Client: My target is 2-amino-4-hydroxy-6-hydroxymethyldihydropteridine diphosphokinase from a Solirubrobacterales bacterium: MSSERQVYLGLGSNIGDRYGHLADAIDRLAEKGLVIEAVSSAWETEPVGEILDQPDFLNAAIRVRSDLDPEPLLDLLKSVEADLGRETGRPRHSPRVIDVDLLLMGGLVYESDRLRLPHRETTSRRFVLAPLLELDPDLALPDGTKLADAMAELEADPGGAGAGQQIRRAGPVKRDATDSGDATGSR

My starting nanobody is: QVQLQESGGGLVQAGESLRLSCAASGGTLSRYDMGWFRQAPGKEREFVASIFRKGGSTYAMDFVKGRFTISRDNSKNTLYLQMNSLKPEDTAVYYCAATSYYPIRDNPESYDYWGQGTQVTVSS

Here is the predicted structure of the unmutated complex.
């Protein structure tokens, strides 16, 4: 059995060029050696109980293949967040331009001070479930919980945990315009 | 709009090799995520292999792993599929596909541009 696993990551951005931040994160993860198998559409969400003038979050999920153990993989993800934060020139302690969350690593159940797998928010947020189900409609947690069932539970309880979690599909994640040859010379 | 044209198909004996080409025009191939799909008669179009634009990582289905190799030559604006140890089960029309968006790499619906296909027939 290969130690290589399918890994599901959550991506989120609500500052600046949100699509560009998602694209930059995906490309950087690939450059650092993760095999990008699938990228969901972008999904737009409204921040819960926050300042009303904040932009909506743009979220996506990706499926990658990696042979890294959980803690080294987390370190890689955090380095991508940090690199992209520095590249924007934002002051220290500014909100991150990109969040990269480790959600699932195959059937692995894991816990340390820094990391829990499955990620504890995997089944409680529509902005996590929707993109994951787009990638794999049959996706389940190691304990057998189907994510489609978790999504249905949120939708069936309008006054519960799912209340106020409005999301919409915002279309496929776009490549950086500077990298797209199609925009400049397609014929 | 990028246009894709496959070539290199034909009739071969089981165990032989074949190299498919996909020439791109009207766009720069290196700016796309590219993949190969195939379709046997009466079956749905099936993912074979893809190459990611950044970093060039490849992803292939288990049934071709170790036998097929996807590659690209940016100087010739051409994608390749080297198919070794061919089996009768590999008989299909092979399609080249491209997208300017980040794809679900094994999902044909993620790809915006398609070639017309090239027939590969593997006899016993």
């Amino acid at each position: 059995m290969s130690s290589e696993r399918q890994v599901y990551l959550g991506l989120g951005s609500n500052i600046g060029d949100r699509y560009g931040h998602l694209a930059d994160a995906i490309d950087r993860l690939a450059e650092k050696g993760l095999v990008i198998e699938a990228v969901s559409s972008a999904w737009e969400t409204e921040p819960v109980g926050e300042i009303l003038d904040q932009p909506d979050f743009l979220n996506a999920a990706i499926r990658v293949r990696s042979d890294l153990d959980p803690e080294p993989l987390l370190d890689l993800l955090k380095s991508v967040e940090a690199d992209l934060g520095r590249e924007t020139g934002r002051p220290r302690h500014s909100p991150r331009v990109i969040d990269v969350d480790l959600l699932l690593m195959g059937g692995l159940v894991y816990e340390s001070d820094r990391l829990r797998l499955p990620h504890r928010e995997t089944t409680s947020r529509r902005f996590v479930l929707a993109p994951l189900l787009e990638l794999d409609p049959d996706l389940a947690l190691p304990d057998g919980t189907k994510l489609a069932d978790a999504m249905a539970e949120l939708e069936a309880d309008p006054g519960g945990a799912g209340a106020g979690q409005q999301i919409r599909r915002a279309g496929p994640v776009k490549r950086d315009a500077t990298d797209s040859g199609d925009a400049t010379g397609s014929r | 709009q990028v246009q894709l044209q496959e070539s290199g198909g034909g009739l071969v004996q089981a165990g032989e090799s074949l190299r498919l080409s996909c020439a791109a025009s009207g766009g720069t191939l290196s700016r796309y995520d590219m993949g190969w799909f195939r379709q046997a008669p009466g079956k749905e179009r099936e993912f074979v292999a893809s190459i990611f634009r950044k970093g060039g990582s490849t992803y292939a289905m288990d049934f071709v792993k170790g036998r097929f190799t996807i590659s690209r030559d940016n100087s010739k604006n051409t994608l390749y599929l080297q198919m070794n140890s061919l089996k009768p089960e590999d008989t299909a029309v092979y399609y080249c596909a491209a997208t300017s968006y980040y794809p679900i790499r094994d999902n044909p619906e993620s790809y915006d541009y398609w070639g017309q296909g090239t027939q590969v027939t593997v006899s016993s």

How does it sit?

Consultant: All structures and binding outcomes here are computed, not measured. Numbering is sequential along each chain, without an antibody scheme.

CDR3 dominates. Its Y102 lies among target A23, I26, D27, V39 and V173 to R175, while its P103 and R105 form backbone hydrogen bonds with target V39 and E37. From CDR2, F52 rests on target A30 and I36.

Client: What does the mutant S100P/Y102D/R105K do?

Consultant: Binder S100 grazes target R175, Y102 fills the central site, and R105 bonds to the backbone of target I36 and E37. Predicted affinity decreases sharply, with no reliable pose. Losing the aromatic ring is a plausible cause, though no replacement is isolated.

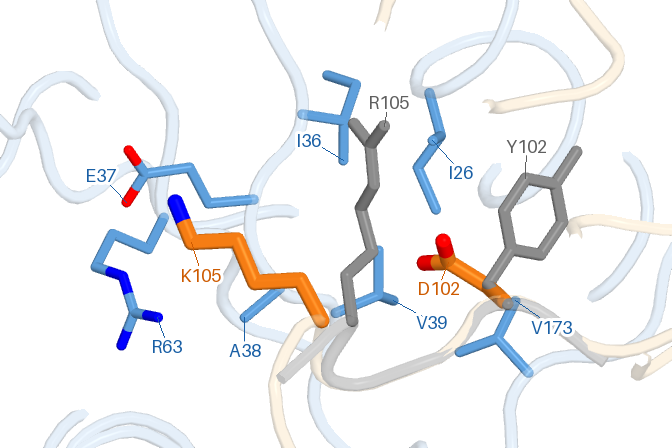
Y102D/R105K overlaid on the earlier pose near target I26, E37 and V39, with old side chains gray, new ones orange and target residues blue. Throughout, dashed lines are the polar contacts of just the one model drawn; the text counts only contacts that most of the models share.

Client: And Y59F/Y101E?

Consultant: Binder Y59 touches target E37, and Y101 touches target P172 and K174. The modelled interaction gets much weaker. Placement becomes uncertain, and the two effects cannot be separated.

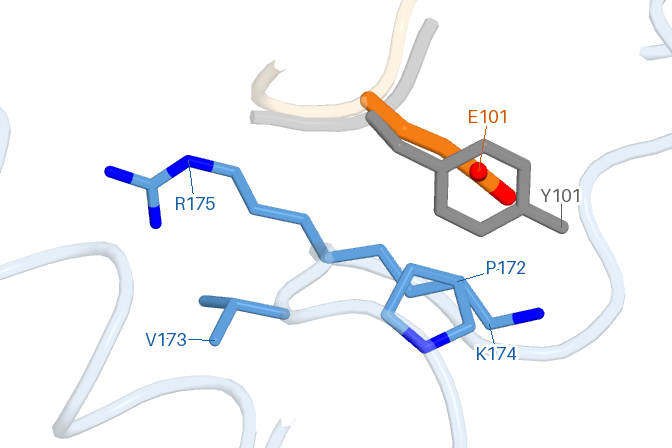
Y101E beside target P172 and K174.

Client: What about K54S/Y101D/R105L?

Consultant: Binder K54 meets target D27 and pairs with D179; Y101 and R105 lie against target P172 and E37, respectively. This is predicted to be very damaging. No dependable pose emerges to show which loss matters.

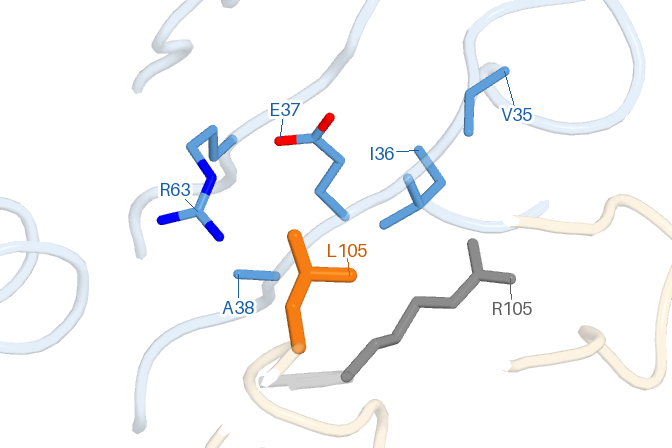
R105L overlaid on the earlier pose near target I36 and E37.

Client: Y102E alone?

Consultant: Besides packing, the tyrosine hydrogen-bonds to target D27 and the A23 backbone. Predicted affinity falls steeply, leaving no credible pose. Glutamate probably suits neither the nonpolar target I26 and V39 nor the acidic D27.

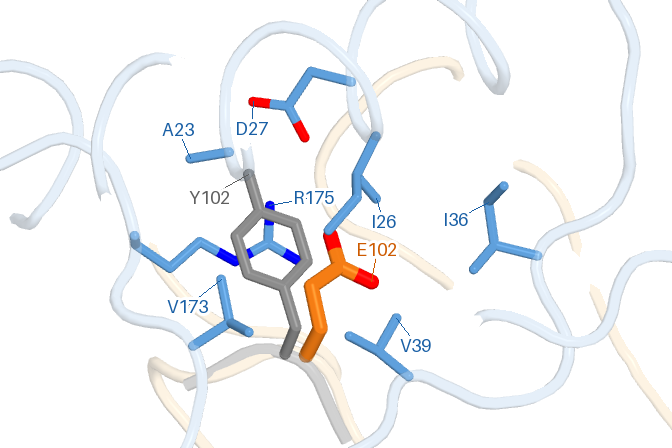
Y102E overlaid on the earlier pose among target I26, D27 and V39.

Client: And D33Y/Y102E?

Consultant: Binder D33 forms a salt bridge with target R175, which Y102 also touches. Again the modelled interaction is far weaker and the pose unresolved. Y102E alone could account for that.

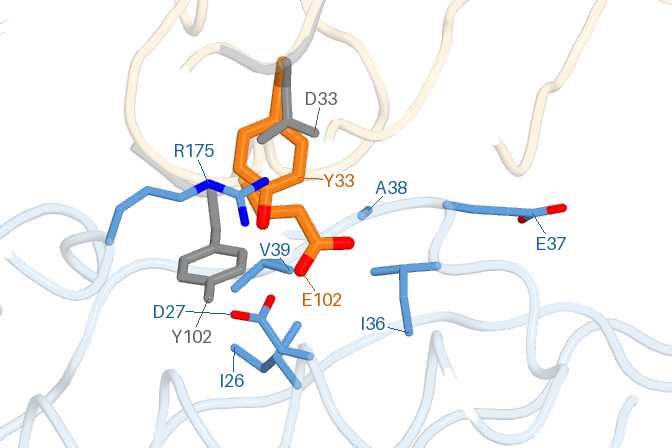
D33Y/Y102E overlaid on the earlier pose near target D27 and R175.

Client: What does D106E do?

Consultant: Binder D106 forms a salt bridge with target R63. Predicted affinity increases, making this the current lead. E106 keeps the bridge, and binder K54 gains one with target E31. The longer side chain may reach R63 more comfortably.

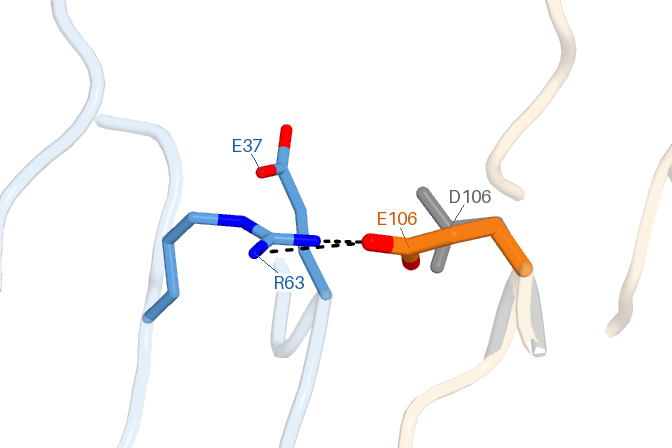
D106E beside target E37 and R63.

Client: How does R31W/R53F/Y101D compare with that?

Consultant: In the current lead, R31 has no stable partner, R53 lies against the similarly charged target R175, and Y101 touches target P172 and K174. The combination is predicted to be severely damaging. Without a trustworthy pose, the cause stays open.

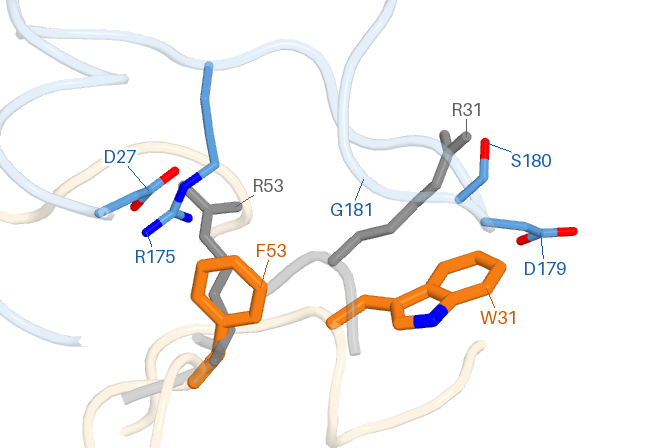
R31W/R53F near target R175 and D179.

Client: D33G/Y59H?

Consultant: Binder D33 now only brushes target R175, while Y59 rests on target E37. Predicted affinity drops greatly, and the nanobody has no clear placement. Those modest contacts do not readily explain so large a loss.

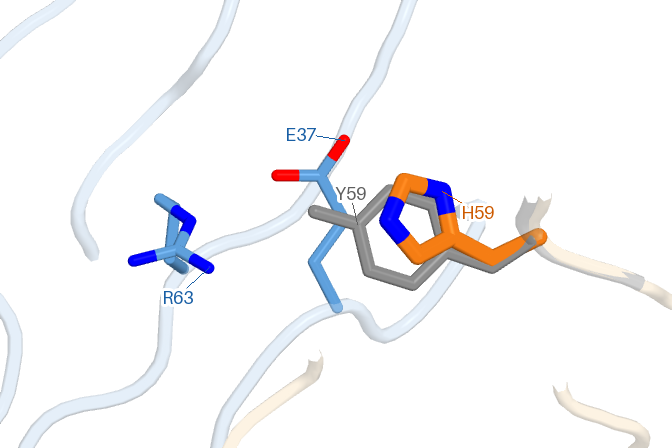
Y59H overlaid on the earlier pose near target E37 and R63.

Client: What about Y59L/Y102W?

Consultant: Binder Y59 contacts target E37, and Y102 hydrogen-bonds to target A23 and D27. The modelled interaction gets stronger, so both replacements join the current lead.

The pose shifts, with L59 still against E37. W102 loses those two hydrogen bonds but reaches target I36, and binder I104 gains target E134. Extra packing may compensate, though neither replacement can take sole credit.

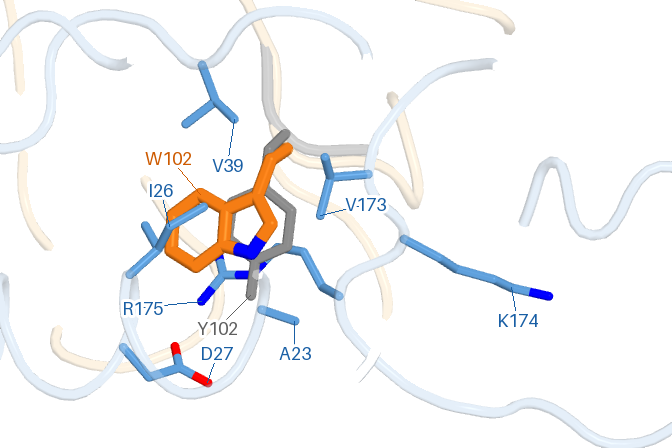
Y102W among target I26, D27, V39 and V173.

Client: And R105F?

Consultant: Binder R105 lies along target E37 and bonds to the backbone there and at I36. Predicted affinity decreases sharply, with no convincing pose. In this setting, the loop may depend on the arginine's contacts.

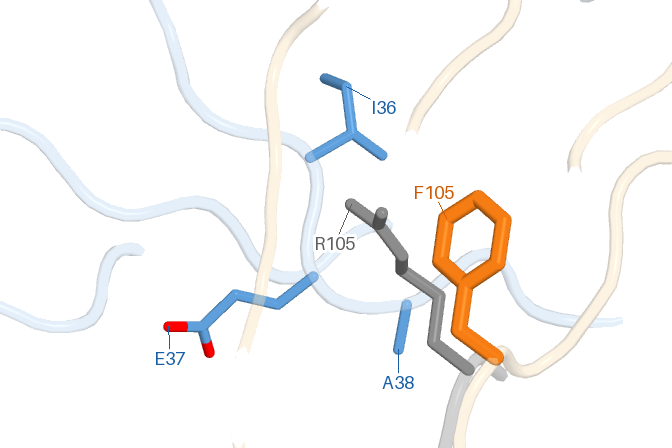
R105F beside target I36, E37 and A38.

Client: What happens with Y101E/W102Y/R105F?

Consultant: Binder Y101 covers target P172 to K174, W102 occupies the central site, and R105 holds target I36 and E37. Together the replacements are predicted to be advantageous, and this becomes the current lead.

The pose shifts again. E101 touches only target P172, Y102 recovers its bonds to target A23 and D27, and F105 lies on target I36 and E37, keeping the E37 backbone bond. Binder framework K65 gains a salt bridge with target E4. Y101E and R105F both appear in earlier losing mutants, so their effects seem to depend on their neighbours and the pose.

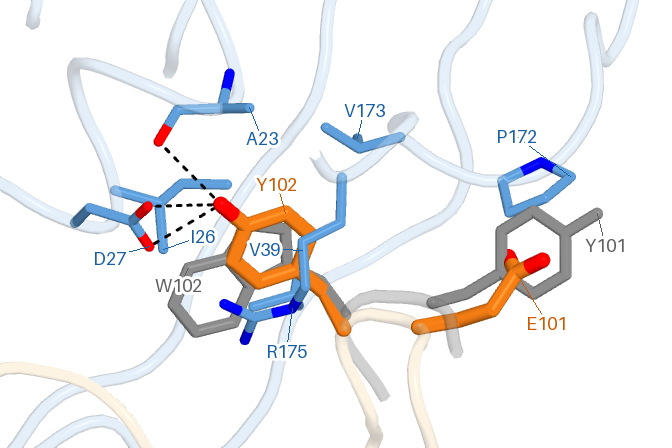
Y101E/W102Y near target A23, D27 and P172.

Client: Y32H?

Consultant: Binder Y32 has no lasting target contact. The replacement is predicted to be tolerated, with about the same affinity, and is not carried forward. Histidine finds no partner either, which probably explains it.

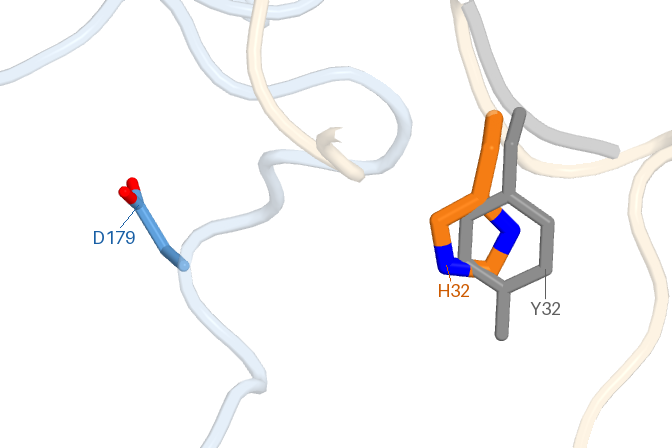
Y32H with target D179.

Client: How about R31F/F52D?

Consultant: Binder R31 now touches target T178, and F52 covers target A30 and I36. The modelled interaction weakens greatly. F31 meets target D179, but D52 holds nothing steadily, and binder K54 and E101 lose contacts. Uncovering the nonpolar patch may be responsible, although R31F could contribute.

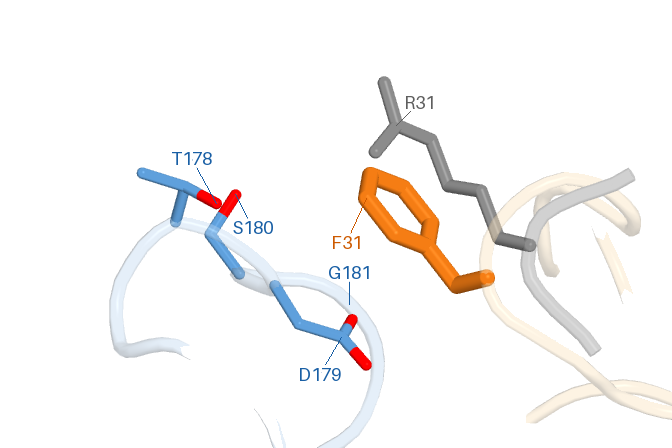
R31F near target T178 and D179.

Client: And Y32R/D33Y/F105Y?

Consultant: Binder Y32 is unengaged, D33 pairs with target R175, and F105 rests on target I36 and E37. This mutant is predicted to be highly damaging and has no reliable pose. Removing the salt bridge is one possible reason.

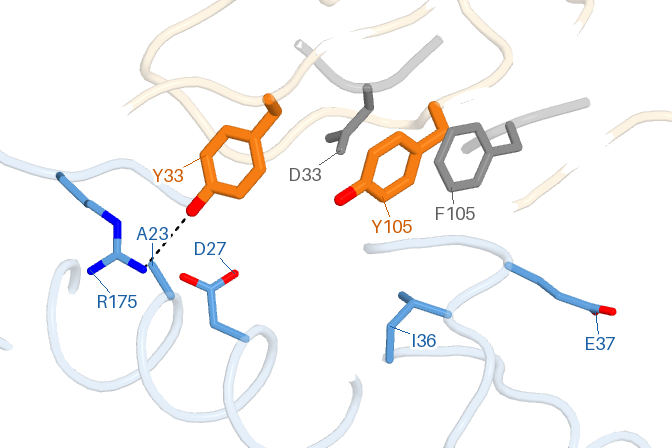
D33Y/F105Y near target I36, E37 and R175.

Client: R31K/G55H/Y102W?

Consultant: Binder R31 touches target T178, G55 skims target A30 and E31, and Y102 bonds to target A23 and D27. Predicted affinity is far lower. H55 adds packing and a bond to the D27 backbone, but K31 disengages and W102 loses the tyrosine's hydrogen bonds. Since tryptophan features in an earlier lead, any cost from it probably depends on context.

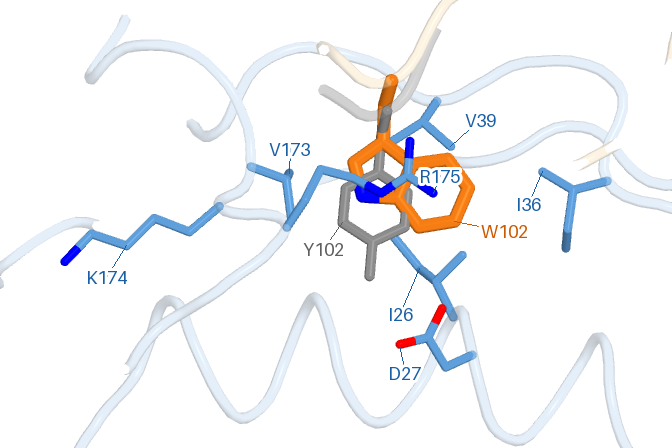
Y102W among target I26, V39, V173 and R175.

Client: What does F105E do?

Consultant: The ring lies against target I36 and E37. The modelled interaction gets much weaker, and the pose is uncertain. Glutamate likely sacrifices packing while bringing a negative charge beside E37.

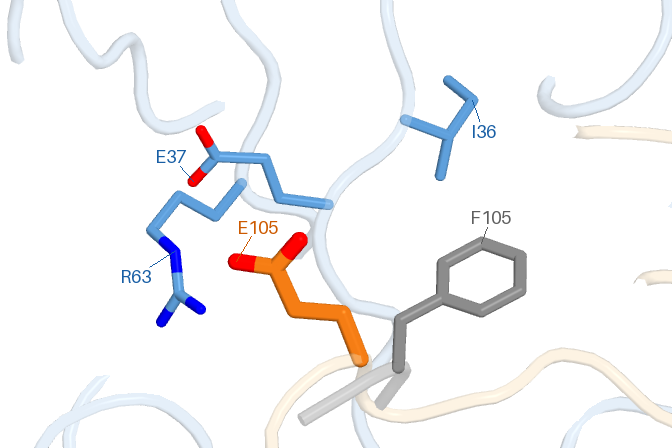
F105E near target I36, E37 and R63.

Client: And R53D/I104F?

Consultant: Binder R53 adjoins target R175, and I104 fits against target A38 and L135. Predicted affinity decreases greatly. Despite its complementary charge, D53 hardly reaches R175. F104 keeps the same partners, but binder P103 loses its bond to target V39 and E106 its bridge to target R63. The bulkier ring may displace the loop, though it is not isolated here.

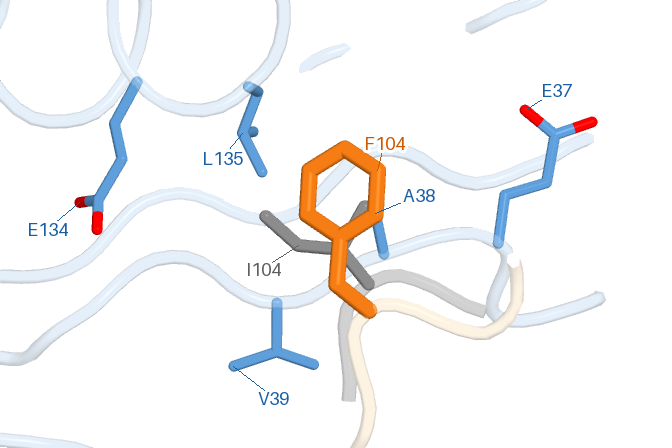
I104F beside target A38 and L135.

Client: What about D33L/E101T/F105L?

Consultant: Binder D33 pairs with target R175, E101 touches target P172, and F105 covers target I36 and E37. The set is predicted to be strongly damaging. T101 retains P172, but L105 loses I36, and binder L33 and R53 both lack contact with R175. These losses plausibly add up.

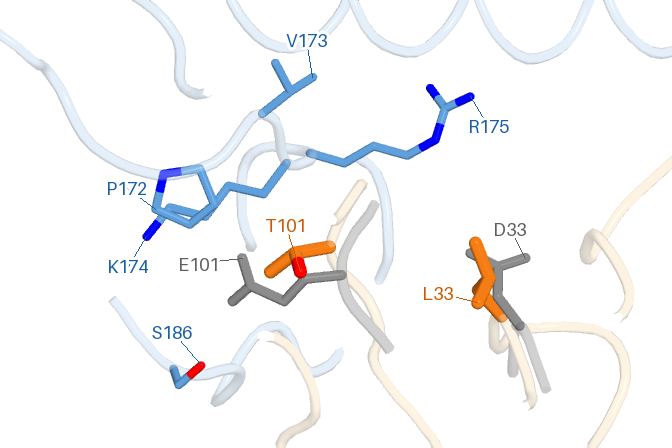
D33L/E101T near target P172 and R175.

Client: Which design comes out best overall?

Consultant: The one carrying Y59L/Y101E/R105F/D106E, with a confidently modelled interface and far higher predicted affinity than the start: QVQLQESGGGLVQAGESLRLSCAASGGTLSRYDMGWFRQAPGKEREFVASIFRKGGSTLAMDFVKGRFTISRDNSKNTLYLQMNSLKPEDTAVYYCAATSEYPIFENPESYDYWGQGTQVTVSS

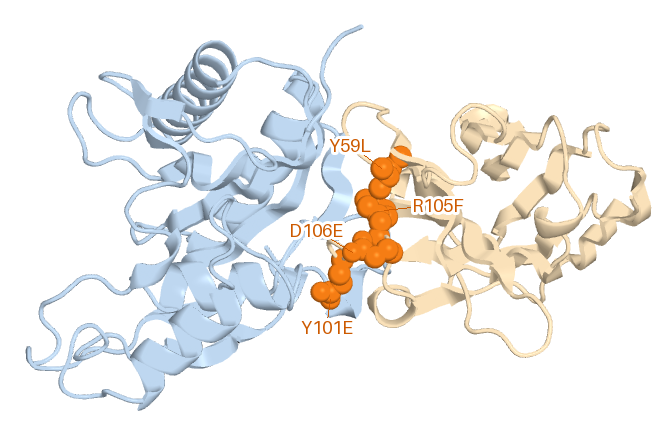
The final complex, with the target pale blue, the binder pale orange and side chains that differ from the start as orange spheres.

Client: So what does this target want from a binder?

Consultant: The predictions favor an aromatic residue at binder position 102, against target I26, V39 and V173. Tyrosine adds hydrogen bonds to target A23 and D27, while tryptophan appears to fit in some settings. They also favor CDR3 backbone pairing with target E37 and V39, binder I104 on target A38 and L135, and glutamate at 106 facing target R63. Around that core, they favor keeping binder F52 on its nonpolar patch and D33 opposite target R175, although the evidence for 33, 52 and 104 comes from combined replacements.

Binder L59, E101 and F105 are supported only in combination, so treat them as a set with Y102. The clearest things to avoid are acidic side chains at 102 and 105, where the target offers nonpolar surface next to its own negative charges.